A nanobody against a periplasmic binding protein domain

Our target, from a periplasmic binding protein domain-containing protein of an Acidobacteriota bacterium, is: MICRMKRLRVVVSLITQDNDFQVEQAAAAEDAARKLGVDVEILYADSDSIQQSQQVLSFVKAKPESRPDGIILEPVGGPALPQVARAAVAENIAWVVLNRDIGYVKELRNKFSAPFFL

Our starting nanobody is: QVQLQESGGGTVQPGGSLKLSCSAAPEITFSSYAIGWFRQAPGQEREFVAGIYWDVGFTYYADSVKGRFTISRDNAMNAVYLQMNSVKAEDTAVYYCAARPVFRQSTSAEYYDYWGQGTQVTVSS

In silico complex, binder last:
Amino acid sequence: MICRMKRLRVVVSLITQDNDFQVEQAAAAEDAARKLGVDVEILYADSDSIQQSQQVLSFVKAKPESRPDGIILEPVGGPALPQVARAAVAENIAWVVLNRDIGYVKELRNKFSAPFFL
Amino acid sequence: QVQLQESGGGTVQPGGSLKLSCSAAPEITFSSYAIGWFRQAPGQEREFVAGIYWDVGFTYYADSVKGRFTISRDNAMNAVYLQMNSVKAEDTAVYYCAARPVFRQSTSAEYYDYWGQGTQVTVSS
């Protein structure tokens, strides 16, 4: 029993909240978090890849007590923030990319128990 | 006895400006918290206005206030501010400061650990 461990904390970075697909994704993430006993924080990039990078990196660089255990990213642009991904992995933060199968994702999957969805 | 306290409410003309403050009791730390402003007009549900993640400094806004209101923090004063510019009649409400742990995502009031008692903002011509 790991009774001294806190609940896993996950940041979910989504493109926007402006369309039915993104709203359904956010609701699905909240529902999955409840079922798995995982605490979640959902961020919206407003379709801006620079804003998405800044939002996610700020959580990667947060103090350990405020840092997530994992990040689930729906990338705004083509690249899935590879430099932010490296920073996250260096801090032992799991990195999961939705809707993409990107080469570095396979190297990261073993650090996070949640299923990868593309 | 542990609570948040709002100040700065009052009457302002349409198009004017007002600055609200939210201070925590000394024993409260905002680390690992998201602090937000909510408002409630008579007969309406409480609605989210603006929020800030204390540790990371990132801010977010309801569409109705985006571009007009600015939320900020002051670590030394252990305070959060709401700068209200270009106010409109529909901004008339009681404004509440509230704090929730980060990673407890919700707009629902039940997820907030701390609430202020509210400060009235009245926009009148």

We number each chain sequentially, without an antibody scheme. The site on the target combines strand residues R9 to V11 and D39 to L43, a helix bearing Q55, S58 and F59, and a loop from A62 to P68. The nanobody's CDR3 lies against the strands, CDR2 reaches the helix, and CDR1 meets the loop. All structures and effects here come from prediction and may not reflect real binding. We compare each mutant with the current lead, beginning with the starting nanobody.

V102I, in CDR3, is predicted to strengthen binding. The valine rests on target E41 and F59, whereas the isoleucine touches S66, and the binder's neighbouring F103 gains contact with target R67. The extra carbon may help CDR3 settle against the loop. This mutant becomes the current lead.

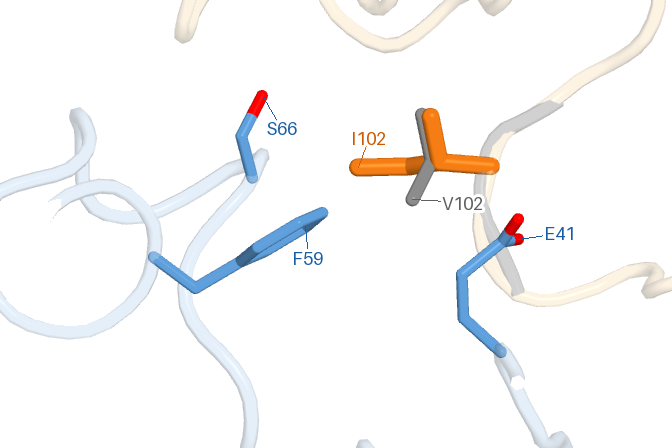
V102I beside target E41, F59 and S66, with the old side chain gray, the new one orange and target residues blue. The close-ups each come from a single predicted structure, whose polar contacts are dashed; only those that persist from model to model count as bonds in the text.

The binder bearing F103W is expected to engage the target less tightly. The phenylalanine sits among target R9 to V11, D39, E41, F59, R67 and P68, with a backbone hydrogen bond to E41. Tryptophan keeps much of that packing but loses F59, R67 and the hydrogen bond, perhaps because its larger ring displaces the backbone.

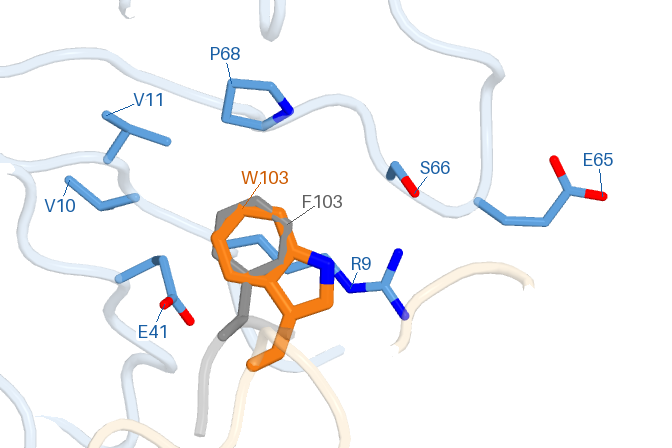
F103W with target R9, V10, V11, E41, S66 and P68.

Upon R100K, in CDR3, the modelled complex forms less readily. Both side chains make a salt bridge with target E41, so the contacts don't explain the difference. Arginine's broad, flat charged group may simply suit the carboxylate better.

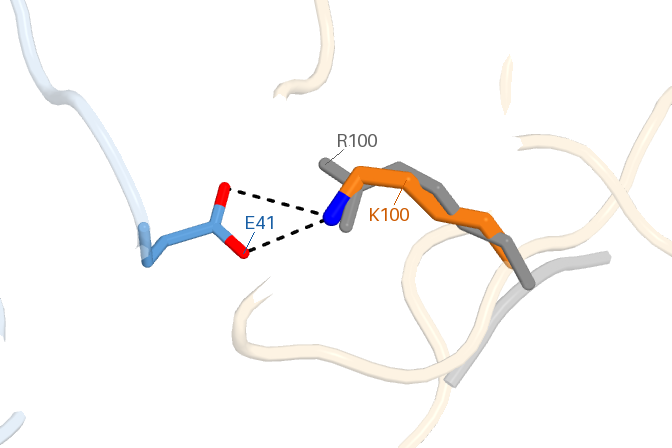
R100K with target E41.

In the F103L mutant, the binder's predicted hold is far weaker. The model cannot place it reliably, so we have no new contacts to read. Leucine is hydrophobic too, which suggests that the ring's size and shape matter.

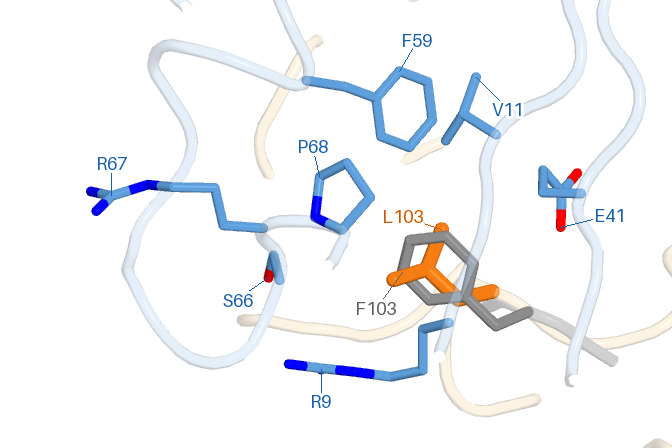
F103L with target R9, V11, E41, F59 and P68.

I102Y with F103H greatly weakens predicted binding. Again the binding geometry is uncertain. A bulky tyrosine replaces the residue touching target S66, and a smaller, polar ring replaces the phenylalanine. Either could be responsible.

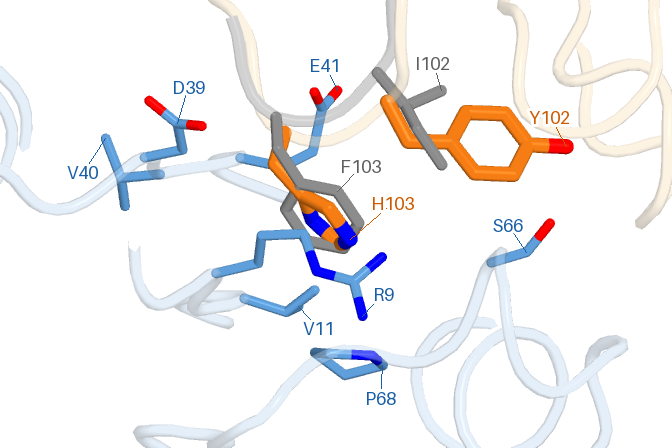
I102Y and F103H with target R9, V11, E41, S66 and P68.

The binder bearing F58I and Q105S is predicted to engage the target more tightly. In CDR2, isoleucine keeps target Q55 and F59 and trades L43 for S58. In CDR3, serine preserves the backbone hydrogen bond with target V40 and adds a bond to the backbone of I42, although binder F103 loses target R67. A short hydroxyl side chain plausibly suits an exposed strand edge, but we cannot divide the credit. Both substitutions enter the current lead.

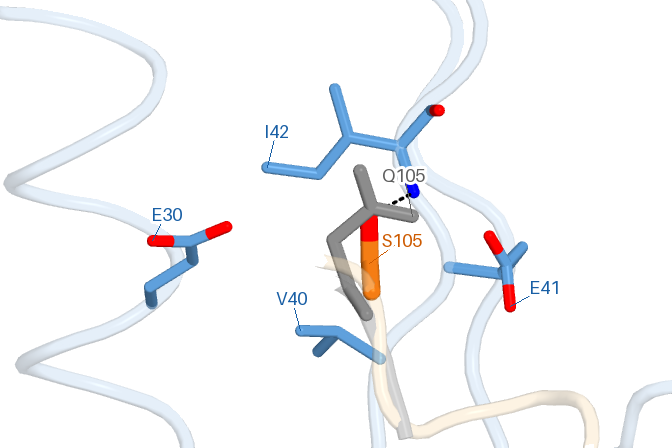
Q105S with target E30, V40, E41 and I42.

With G57D, F103L and S105Q, the complex is expected to form less readily. Binder position 57, in CDR2, makes no lasting contact before or after. Leucine reaches target R9, F59 and P68 but gives up the strand valines, and glutamine loses the hydrogen bond to target I42. Both losses could contribute.

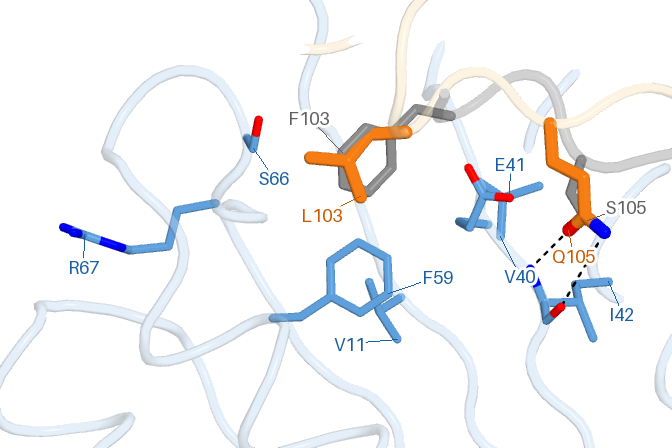
F103L and S105Q with target V11, V40, E41, I42 and F59.

In the mutant combining F103S and S105A, the computed hold is much weaker. No dependable arrangement emerges. Removing both the ring and the hydroxyl at binder position 105 presumably leaves CDR3 little with which to grip the strands.

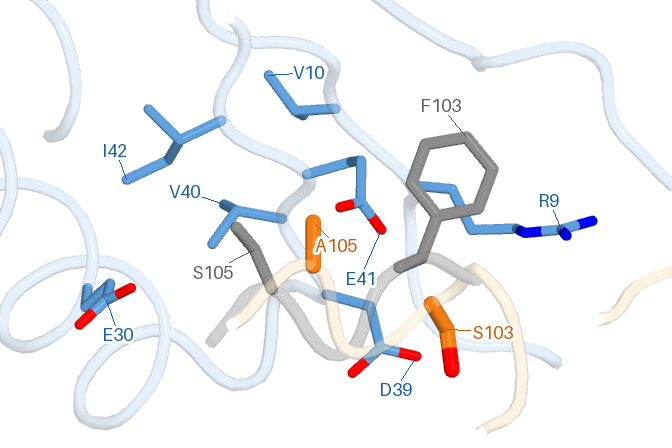
F103S and S105A, laid onto the earlier design's pose, with target R9, V10, V40, E41 and I42.

S31W with R100H sharply weakens predicted binding. In CDR1, tryptophan leans on target K63 where serine made a hydrogen bond. The shorter, mostly neutral histidine only grazes target E41, so that salt bridge goes, as does the one from binder D55 to target K63. New contacts from binder Y60 to target Y44 evidently don't compensate.

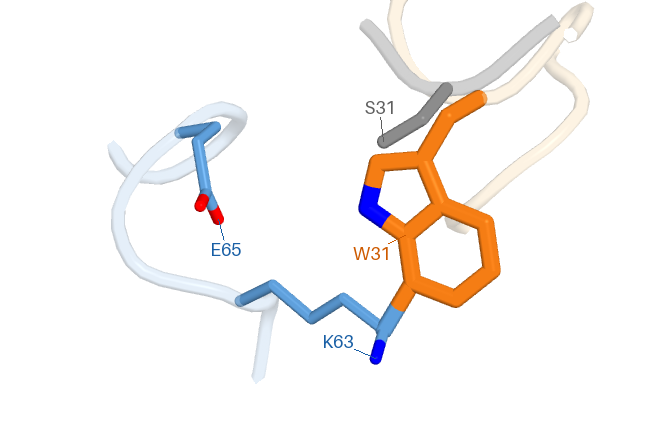
S31W with target K63 and E65.

The binder bearing I102L, F103M and S105N is modelled to engage far less tightly. Leucine still touches target S66. Methionine makes backbone hydrogen bonds with target V40 and E41 but no longer packs against them or V10, and asparagine misses the bond to I42. Binder D55 also loses its salt bridge. A flexible chain may be a poor substitute for the ring, though this mutant doesn't isolate that.

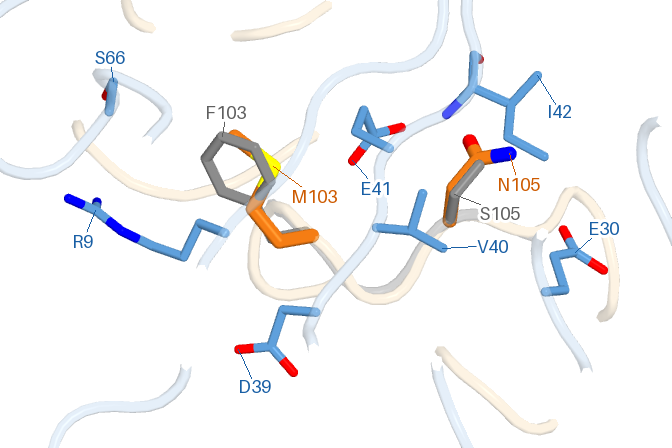
F103M and S105N with target R9, D39, V40, E41 and I42.

Upon F103Q, R104N and Y111K, all in CDR3, the complex is predicted to form much less readily. Its arrangement cannot be trusted. In the current lead, binder R104 only brushes target V40 and E41, and binder Y111 has no consistent contact, so the loss of the ring is our likeliest suspect.

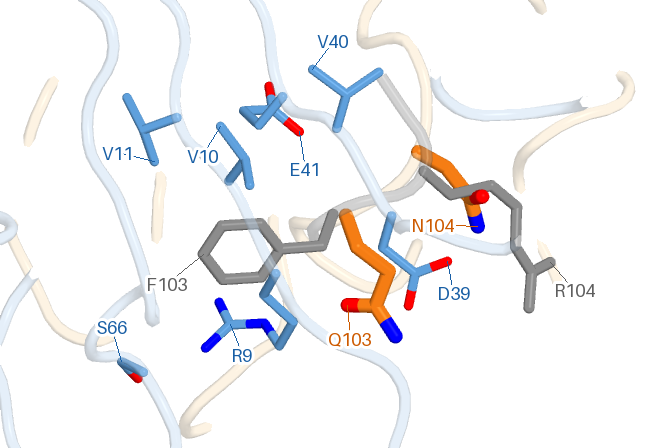
F103Q and R104N with target R9, V10, V11, V40 and E41.

In the S31D mutant, the predicted hold is essentially unchanged. A hydrogen bond to target K63 becomes a salt bridge, but the aspartate also sits near target E65. Attraction and repulsion may cancel, and we keep the serine.

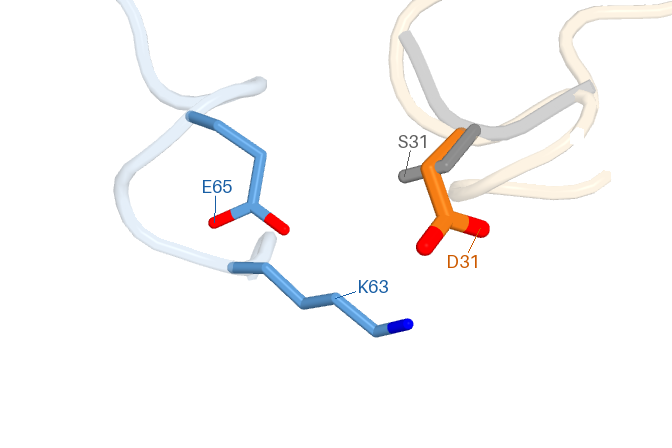
S31D with target K63 and E65.

D55R with I58V, both in CDR2, weakens predicted binding. Aspartate pairs with target K63 and hydrogen bonds to S66, whereas arginine loses both and puts positive charge beside that lysine. Binder S31 lets go of K63 too. The smaller valine keeps only target Q55, so charge and packing may both suffer.

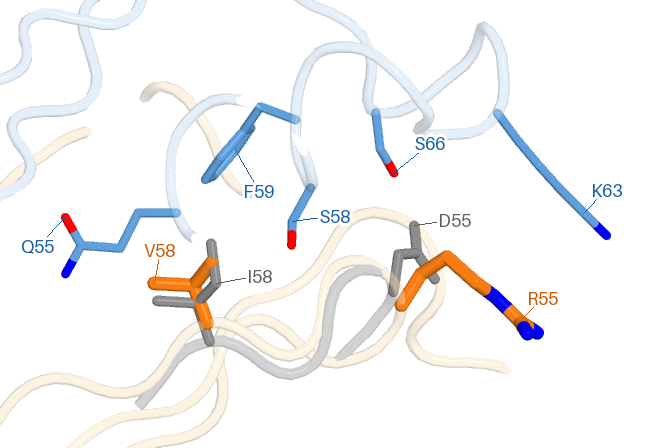
D55R and I58V with target Q55, S58, F59, K63 and S66.

The binder bearing F103L alone, now in the lead with I58 and S105, is expected to engage far less tightly. This time we can read the contacts. The backbone hydrogen bond to target E41 survives, but packing shrinks to R9, which argues that the side chain's fit matters beyond that bond.

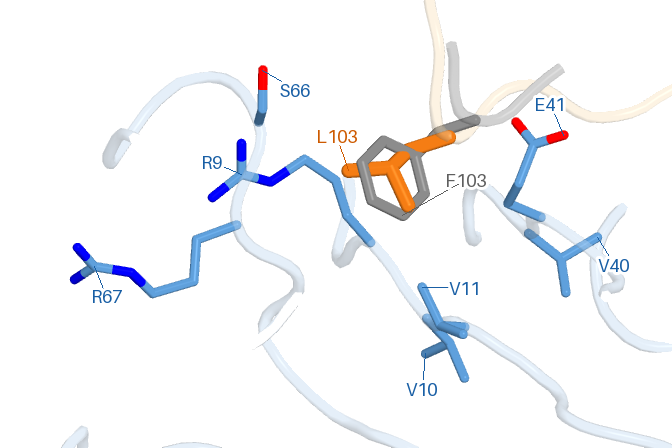
F103L with target R9, V10, V11, V40 and E41.

With I58M and R100K, the modelled complex forms less readily. Methionine keeps target Q55 but exchanges S58 and F59 for L43, while lysine retains the E41 salt bridge. Binder S105 gains a hydrogen bond to target E30, but binder S31 and D55 lose theirs to the target loop. R100K was unfavorable alone, so we cannot assume that methionine is to blame.

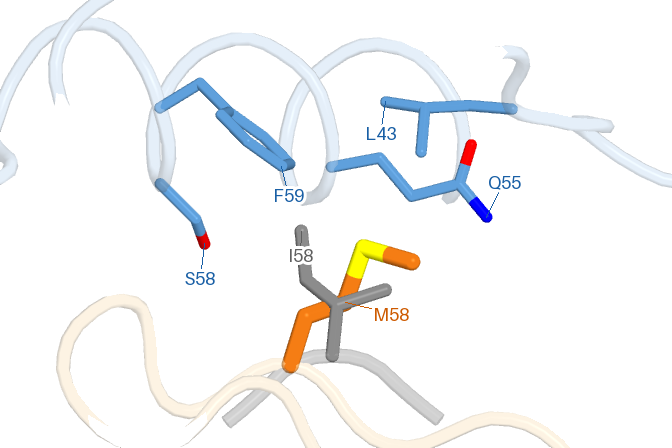
I58M with target L43, Q55, S58 and F59.

In the mutant with S32G, T59P and P101R, one substitution in each CDR, the predicted hold is stronger. Binder position 32 only skims target E65 and S66 before and after, and the other two make no persistent contact. Binder S31 and D55 even lose their bonds to target K63, and D55 now lies near target E65. The contacts don't explain the gain, though exchanging glycine and proline residues could reshape the loops. We carry all three forward.

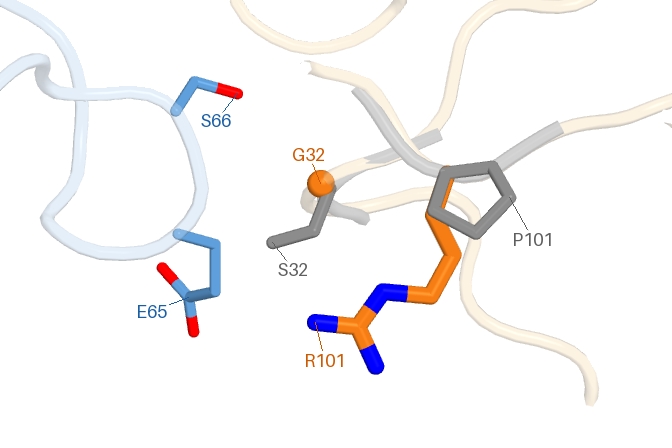
S32G and P101R with target E65 and S66.

That mutant is our best overall, combining S32G, F58I, T59P, P101R, V102I and Q105S. It is predicted to bind far better than the start, with a confidently modelled interface, and its sequence is: QVQLQESGGGTVQPGGSLKLSCSAAPEITFSGYAIGWFRQAPGQEREFVAGIYWDVGIPYYADSVKGRFTISRDNAMNAVYLQMNSVKAEDTAVYYCAARRIFRSSTSAEYYDYWGQGTQVTVSS

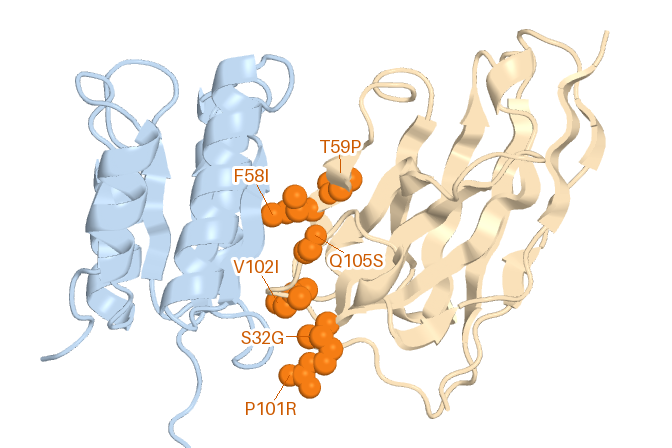
The final complex, with the target pale blue, the binder pale orange and side chains that differ from the start as orange spheres.

So what does this target want? The predictions favor, above all, phenylalanine at binder position 103, lying across the target's strands beside P68, with its backbone bonded to E41. Every mutant replacing it fares worse, whether the newcomer is larger, aliphatic or polar. They also favor arginine at binder position 100 to pair with target E41, which binder Y53 hydrogen bonds as well, and isoleucine at 102 against target S66.

Against the target's helix, the favored design presents hydrophobic V56 and I58, while its D55 hydrogen bonds to target S66. Its framework contributes too, with Y61 bonding through its backbone to target Q17 and K66 pairing with target D46. Serine at binder position 105 and the G32, P59 and R101 set are favored only as parts of combinations.

The predictions argue against replacing binder F103 or R100 and, less certainly, against positive charge at binder position 55. Nor do they reward every salt bridge: adding one to target K63, with E65 so close, brings no clear gain.